Designing a nanobody against a DUF1491 domain-containing protein

This site asks a binder to cover greasy and charged groups at once. The target, a DUF1491 domain-containing protein from Alphaproteobacteria, presents aromatic rings on a helix, acidic side chains in loops, and strands that mix hydrophobic residues with both kinds of charge. Burying the nonpolar parts tends to pay only if the charges nearby keep either water or a partner.

Target sequence: MFGIATSIIVQRLTQMVNNQAGYAVVVHRGDPTGGILLVLLEHPCGINLFQPERHLETNTIEWRLAKENMPEAEARQWVEHYTSFDADAWVISLEGKGSDDAMALLQDLVA

Starting nanobody: QVQLQESGGGLVQPGGSLRLSCAASGTDFRLLAMGWYRQAPGKERELVASITASGRTKYAESVEGRFTISRDNVKNTLYLQMNSLKPEDTAMYYCRDILWDSWGQGTQVTVSS

Folding the sequences together gives this model.
């Protein structure tokens, strides 16, 4: 899927955020090697959902904004609905310091 | 911008078979969890079968054992093999990309004598 096990990606991202006194949590545990990774970024204005998209022209993966400024209840319902179809998916939530660095690391790890 | 186009529907006798195809374009099909849905006249659209990006499948009870969902990640195509078709399988069939919530236009399946 990403050329590196998804569980390792998740471990590194959560460690980076937590080590910088941010807040990171695994919302849904998926398949450790081949599960797709979805990222919730929490901001004061709401929760932003990022989903992976592979650009066929460059063969690169980017996490693109799929939903913006969701209330917490809407984000929870979306996660429950999606993971009912794709139980292999990982969903993580990142908040505070280190979140932007974690998204940059994610891009580097799958490059 | 996932674009989905179904094909393979048609008129078939009870007990017959059809194979539906859904061509995906505009993104990497390999990342998508996909589903087939159907809608009969006067009924709500219902899930028939789903397949995860890793290839795990689920089926509605009414079609289990008769229908098979599959994917070809080289051709970016989702399939539904429908065997032992019954009149109650008559419906418009849609493919759906569950990750980005995109739908095709549908293909009609009619099972009649």
């Amino acid at each position: 899927m990403f050329g590196i096990a998804t569980s390792i990606i998740v471990q590194r991202l959560t460690q980076m955020v937590n080590n910088q006194a941010g807040y990171a949590v695994v919302v849904h545990r998926g398949d450790p090697t081949g599960g797709i990774l979805l990222v919730l970024l929490e901001h004061p204005c709401g929760i932003n959902l990022f989903q992976p998209e592979r650009h066929l022209e460059t063969n690169t993966i980017e996490w693109r904004l799929a939903k913006e400024n969701m209330p917490e209840a809407e984000a929870r319902q979306w996660v429950e609905h999606y993971t009912s179809f794709d139980a292999d998916a990982w969903v993580i939530s990142l908040e505070g310091k280190g979140s932007d660095d974690a998204m940059a690391l994610l891009q580097d790890l799958v490059a | 911008q996932v674009q989905l186009q179904e094909s393979g529907g048609g008129l078939v006798q009870p007990g017959g078979s059809l194979r539906l195809s859904c061509a995906a374009s505009g993104t990497d099909f390999r990342l998508l969890a996909m589903g087939w849905y159907r809608q009969a006249p006067g009924k709500e659209r219902e899930l028939v079968a789903s397949i995860t990006a890793s290839g795990r499948t689920k089926y509605a009870e009414s079609v289990e054992g008769r229908f098979t969902i599959s994917r070809d990640n080289v051709k970016n195509t989702l399939y539904l093999q429908m065997n032992s078709l019954k009149p109650e399988d008559t419906a418009m069939y849609y493919c759906r990309d569950i990750l980005w919530d995109s739908w095709g236009q549908g293909t009609q399946v009619t099972v009649s004598s």

Residues are numbered sequentially along each chain, without an antibody numbering scheme. All structures and outcomes here are computed predictions of the interface, and none has been measured. Each round makes one edit to the parent, meaning the best design so far, and is judged against it.

At the outset, the binder's CDR1 lies along target residues Pro52 to Arg54, and its CDR2 faces the target's Ser84, Asp86 and Asp88. CDR3 reaches the target's Ile36, Gln51, Ala66, Tyr82 and Phe85.

1. With valine in place of Leu99 in CDR3, the modelled interface deteriorates sharply. The leucine rests against the target's Ile36, Gln51 and Tyr82, and its backbone hydrogen-bonds to Gln51. The valine design yields no reliable binding arrangement, so its contacts cannot be read. Branching next to the backbone may fit poorly here. The starting design remains the parent.

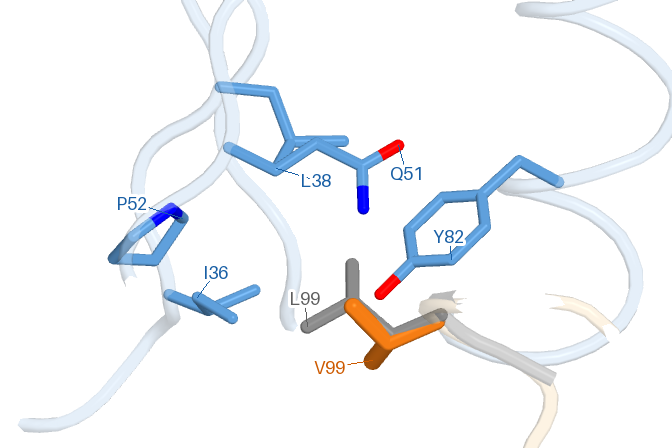
Valine in place of binder Leu99 near Ile36, Gln51 and Tyr82, with the old side chain gray, the new one orange and the target's residues blue. Dashes in these pictures mark polar contacts in a single prediction; the text goes by what most predictions agree on, which may be fewer bonds.

2. Tyrosine in place of Ile98, also in CDR3, leaves predicted affinity about the same. Either side chain lies against the target's Tyr82 and Phe85. Small gains elsewhere, including binder Trp100 reaching target Glu53, come with the loss of contact between framework Leu47 and target Phe85. The ring seems to be accommodated without adding much, and isoleucine stays.

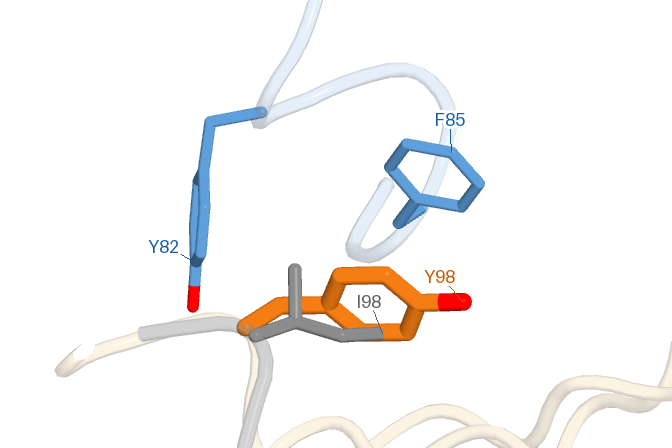
Tyrosine in place of binder Ile98, with the target's Tyr82 and Phe85.

3. Leucine in place of Arg56 in CDR2 is computed to be roughly neutral. The arginine forms a salt bridge with the target's Asp88, which leucine only grazes. That ion pair apparently contributes little overall, as is common when water competes for both charges. The parent is unchanged.

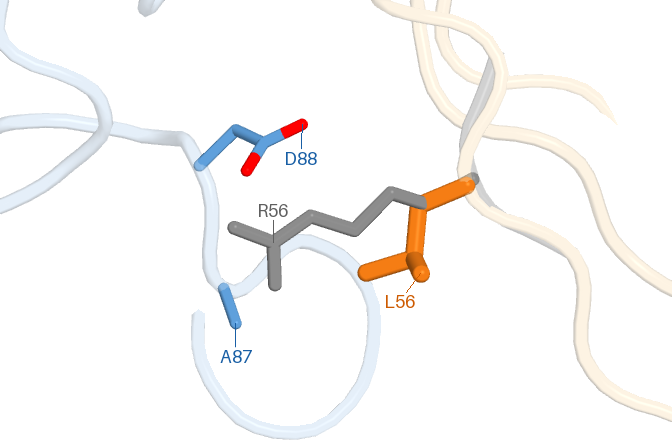
Leucine in place of binder Arg56, with the target's Ala87 and Asp88.

4. Methionine in place of Leu99 decreases predicted affinity. It preserves the backbone hydrogen bond to the target's Gln51 and the contacts with Ile36 and Gln51, but meets Pro52 instead of Tyr82. The flexible, unbranched chain probably fills this space less well than leucine, and the edit is dropped.

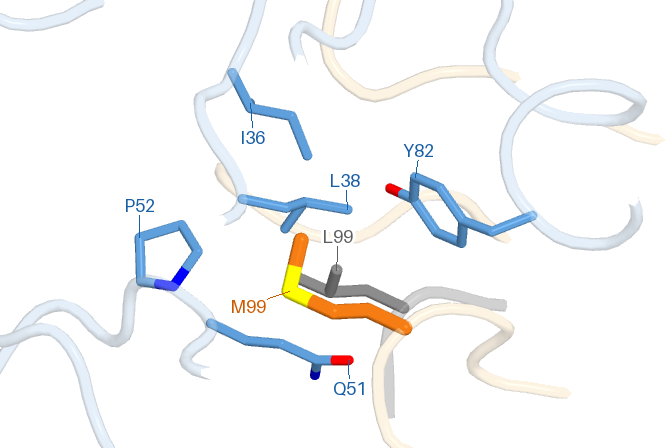
Methionine in place of binder Leu99, among the target's Ile36, Gln51, Pro52 and Tyr82.

5. Tyrosine in place of Leu99 is computed to be strongly unfavorable. The complex can no longer be modelled with confidence. A plausible reading is that a rigid ring with a polar tip cannot fit where leucine sits among the target's Ile36, Gln51 and Tyr82. Leucine is retained.

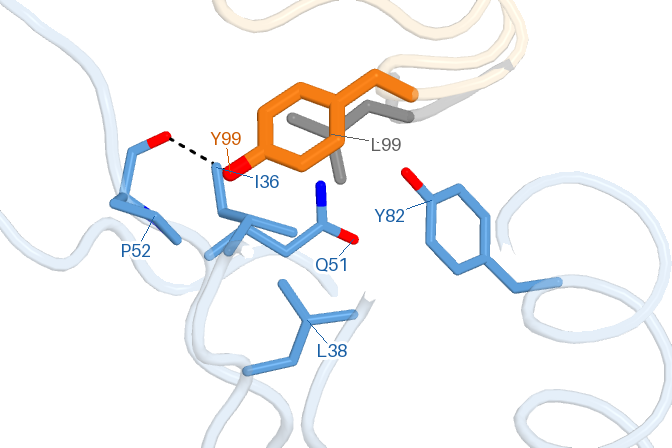
Tyrosine in place of binder Leu99, beside the target's Ile36, Leu38, Gln51 and Tyr82.

6. With lysine in place of Thr27 in CDR1, the modelled interface improves. Both residues only skim the target's Glu53, Arg54 and Leu56, and the new contact is elsewhere, between binder Ala33 and target Tyr82. A positive charge near Glu53 could help, although the local contacts do not establish why the edit works. This design becomes the parent.

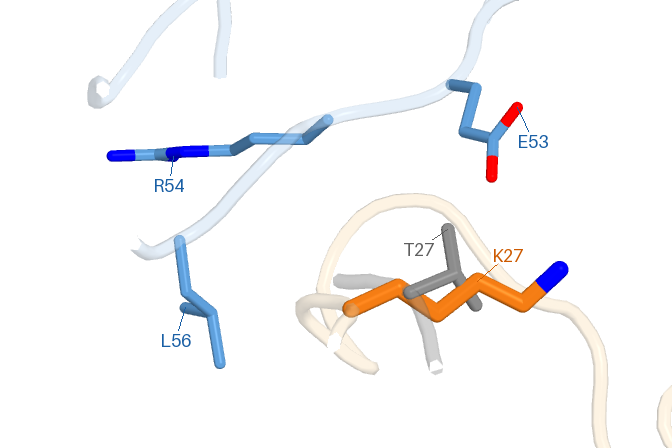
Lysine in place of binder Thr27, with the target's Glu53, Arg54 and Leu56.

7. Alanine in place of Leu99 leaves predicted affinity essentially level. The binder shifts, however: residue 99 leaves the target's Ile36 and Gln51, touches Trp78 and Tyr82, and makes its backbone hydrogen bond to Trp78. Binder Asp28 switches its salt bridge from target Arg54 to Arg64, and binder Lys27 gains a main-chain hydrogen bond with target Leu56. The small side chain seems to permit a different, comparable fit, so this says little about leucine's worth in the original one. The edit is not carried forward.

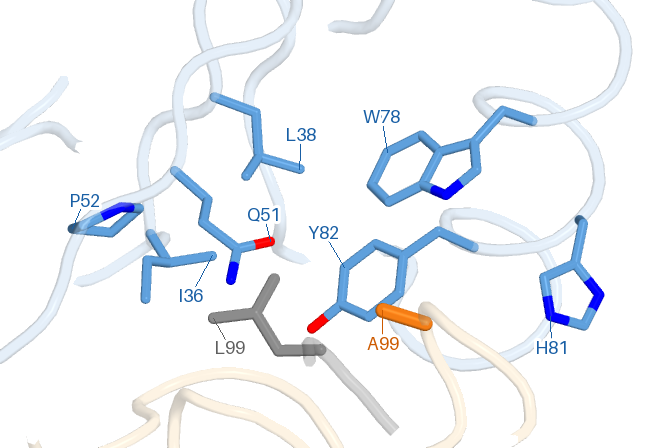
Alanine in place of binder Leu99, with the target's Ile36, Gln51, Trp78 and Tyr82.

8. Isoleucine in place of Leu31 in CDR1 makes the modelled interface deteriorate. In this parent, leucine touches the target's Met1, Ile36, Ile61 and the stretch from Pro52 to Arg54. Its isomer loses Ile36 and Ile61, and added CDR3 contacts with the target's Leu38, Glu53 and Arg64 do not compensate. Since the two side chains have the same volume, shape is the likely cause. Leucine stays.

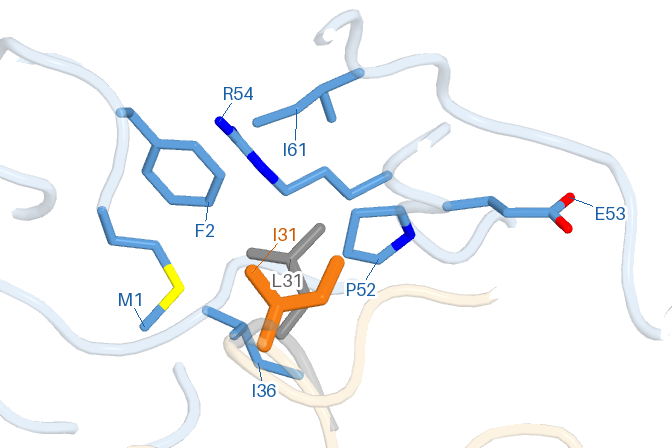
Isoleucine in place of binder Leu31, with the target's Met1, Ile36, Pro52, Glu53, Arg54 and Ile61.

9. Valine in place of Ile98 makes no appreciable difference to predicted affinity. It still reaches the target's Tyr82 and Phe85, while binder Ala33 and Ser50 also come against Phe85. Taken with the tyrosine result, this suggests that the aromatic patch accepts nonpolar surfaces of quite different sizes. The parent keeps isoleucine.

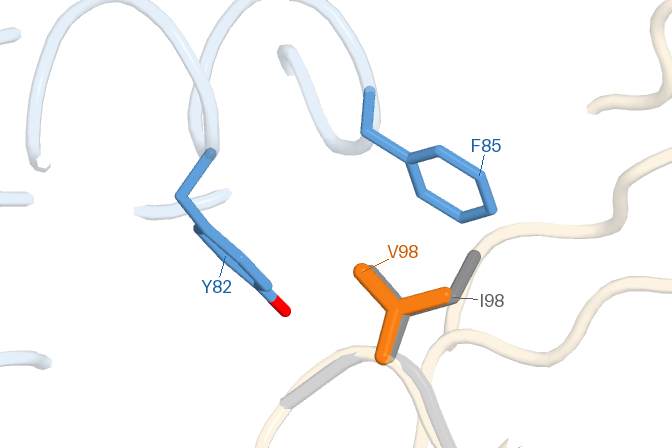
Valine in place of binder Ile98, with the target's Tyr82 and Phe85.

10. With phenylalanine in place of Ala53 in CDR2, predicted affinity decreases steeply. Alanine just brushes the target's Met1 and Ile36. The ring makes fuller contact with Met1, but binder Leu99 loses target Ile36 while picking up Trp78, and binder Asp28 loses target Leu56. The extra bulk probably disturbs the seating of the other loops, and the edit is discarded.

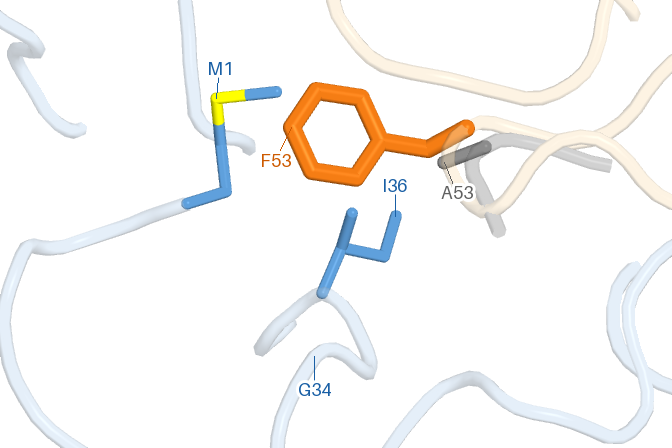
Phenylalanine in place of binder Ala53, near the target's Met1, Gly34 and Ile36.

11. Serine in place of Thr52 in CDR2 leaves the modelled interface about as good as before. Both residues sit against the target's Asp86, so the threonine methyl seems dispensable in this parent. With nothing gained, threonine is kept.

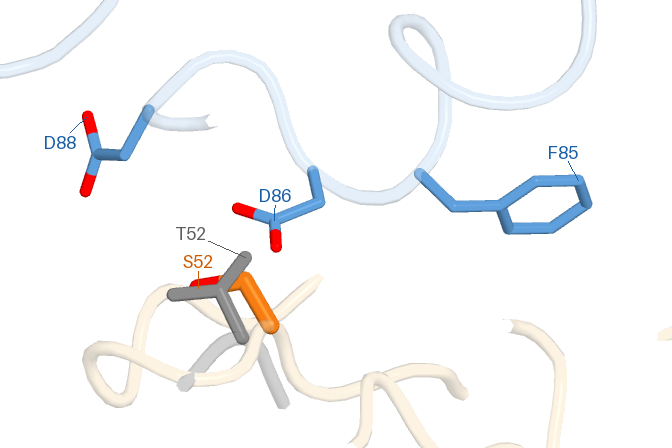
Serine in place of binder Thr52, with the target's Phe85, Asp86 and Asp88.

12. Valine in place of Asp28 in CDR1 is computed to be unfavorable. The salt bridge to the target's Arg54 and the contact with Leu56 disappear, and the binder moves so that valine meets Glu53 and His55. CDR1 gains main-chain hydrogen bonds, but binder Ile98 loses target Tyr82 and binder Leu99 loses target Ile36. The aspartate may help hold the loops in register, and it stays.

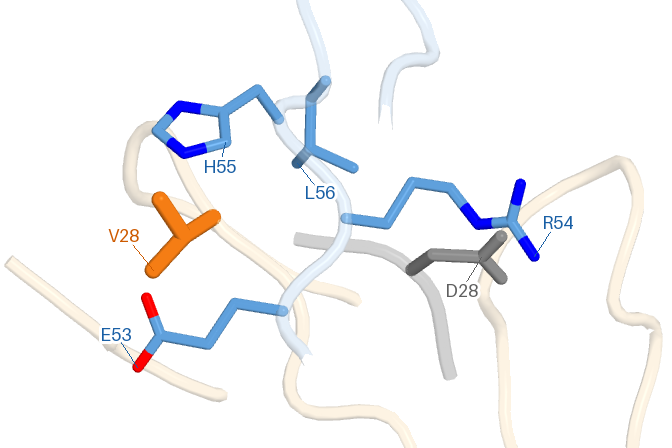
Valine in place of binder Asp28, with the old binder laid onto the new pose beside the target's Glu53, Arg54, His55 and Leu56.

13. Arginine in place of Leu99 causes a large decrease in predicted affinity. No trustworthy placement of the binder emerges. A long, charged side chain would presumably be costly to bury between the target's Ile36 and Tyr82, where leucine sits. The parent stands.

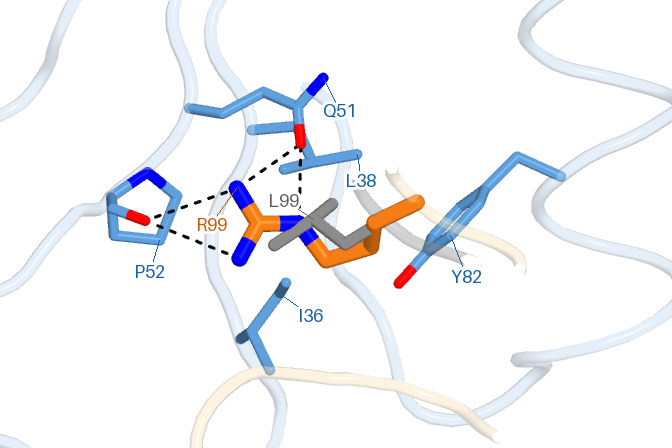
Arginine in place of binder Leu99, near the target's Ile36, Leu38, Gln51 and Tyr82.

14. Leucine in place of Ser54 in CDR2 increases predicted affinity. The serine hydrogen-bonds to the target's Asp88, whereas leucine spreads across the target's Met1, Asp31, Gly34 and Asp88. Meanwhile, binder Thr52 takes up a hydrogen bond to Asp88. The likely benefit is that more surface is covered while the carboxylate still has a partner. This becomes the parent, carrying Lys27 and Leu54.

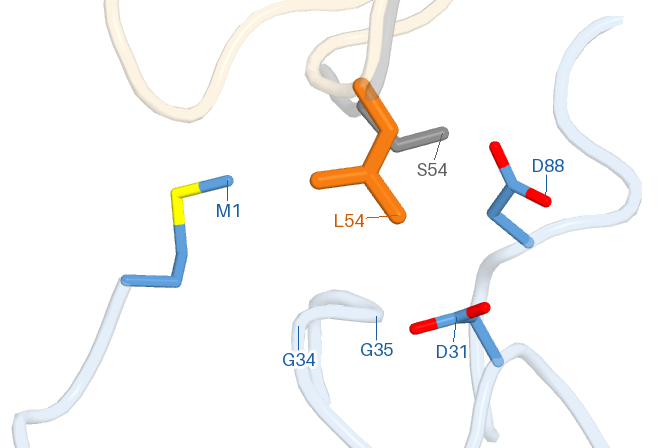
Leucine in place of binder Ser54, with the target's Met1, Asp31, Gly34 and Asp88.

15. With aspartate in place of Trp100 in CDR3, the modelled interface deteriorates severely. The indole lies over the target's Gln51 and Ala66, and the aspartate design has no dependable docked structure. Losing a broad ring and bringing a negative charge toward the target's Glu53 could both contribute. Tryptophan is retained.

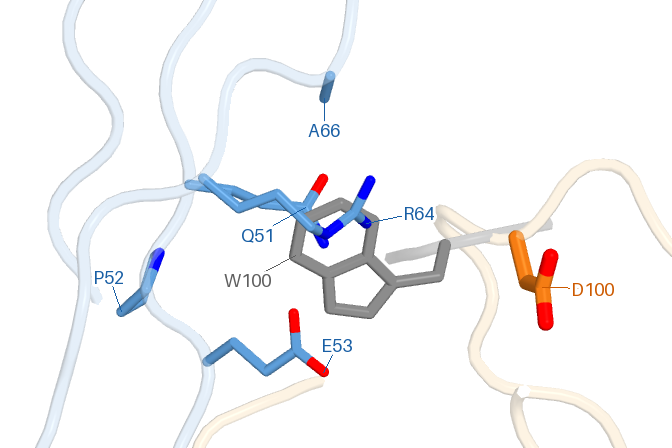
Aspartate in place of binder Trp100, with the target's Gln51, Glu53, Arg64 and Ala66.

16. Serine in place of Thr52, now alongside Leu54, is computed to be favorable. It keeps the contact with the target's Asp86 but gives up threonine's hydrogen bond to Asp88. Binder Ser50 and Arg56 gain contacts with target Phe85 and Asp88 respectively, while binder Leu31 loses target Ile61 and binder Ala33 loses target Asp86. These exchanges do not clearly explain the gain. As the same edit is neutral in round 11, removing the methyl may help CDR2 settle once leucine is nearby. The edit joins the parent.

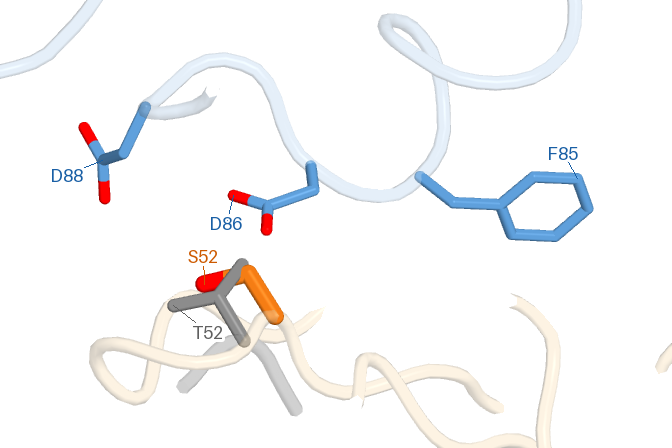
Serine in place of binder Thr52, beside the target's Phe85, Asp86 and Asp88.

17. Tyrosine in place of Trp100 decreases predicted affinity. Tryptophan here covers the target's Gln51, Arg64 and Ala66, and tyrosine trades that for a hydrogen bond to the backbone of target Pro52. Binder Leu31 also loses target Glu53, and binder Ala33 loses target Tyr82. Together with the aspartate result, this suggests that the breadth of the indole matters more than a polar bond. The edit is dropped.

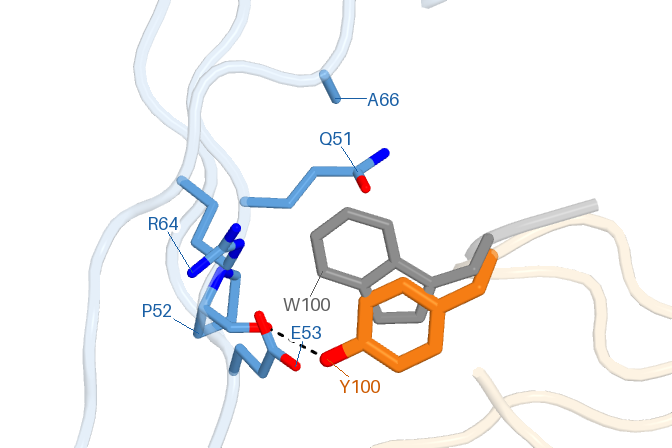
Tyrosine in place of binder Trp100, with the target's Gln51, Pro52, Arg64 and Ala66.

The best design overall comes from round 16, with lysine in place of Thr27, serine in place of Thr52 and leucine in place of Ser54. Its predicted affinity is much higher than that of the starting nanobody, and its interface is modelled with confidence. In this structure, binder Lys27 forms a salt bridge with target Glu53, which lends some support to the electrostatic reading of round 6.

Final nanobody: QVQLQESGGGLVQPGGSLRLSCAASGKDFRLLAMGWYRQAPGKERELVASISALGRTKYAESVEGRFTISRDNVKNTLYLQMNSLKPEDTAMYYCRDILWDSWGQGTQVTVSS

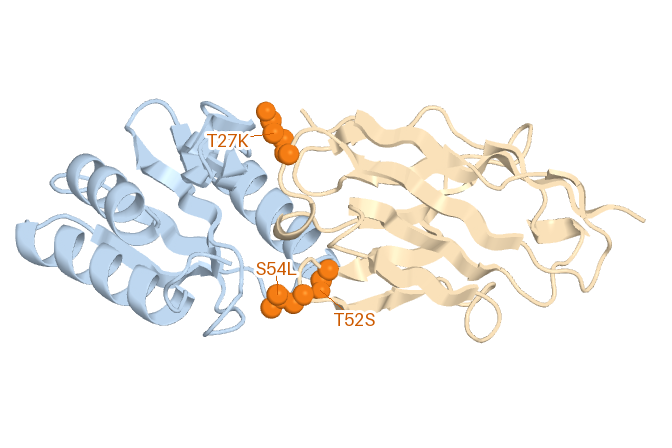
The whole final complex, with the target pale blue, the binder pale orange and the side chains that differ from the start as orange spheres.

For this target, the predictions favor a closely fitted hydrophobic center. Binder Leu99 sits among the target's Ile36, Gln51 and Tyr82, binder Trp100 covers the target's Gln51, Arg64 and Ala66, and binder Leu31 lies against the target's Met1, Pro52 and Glu53. Binder position 98 is more forgiving, with isoleucine, valine or tyrosine serving against the target's Tyr82 and Phe85.

Around that center, the predictions favor complementary charges in CDR1, with Asp28 facing target Arg54 and Lys27 near target Glu53. In CDR2 they favor leucine at 54, over the target's Asp31, Gly34 and Asp88, combined with small residues at 52 and 53. The salt bridge from binder Arg56 appears optional.

The models argue against valine, methionine, tyrosine or arginine at binder position 99, where alanine holds level but comes with a shifted pose. They also disfavor aspartate or tyrosine at 100, isoleucine at 31, valine at 28 and a bulky ring at 53.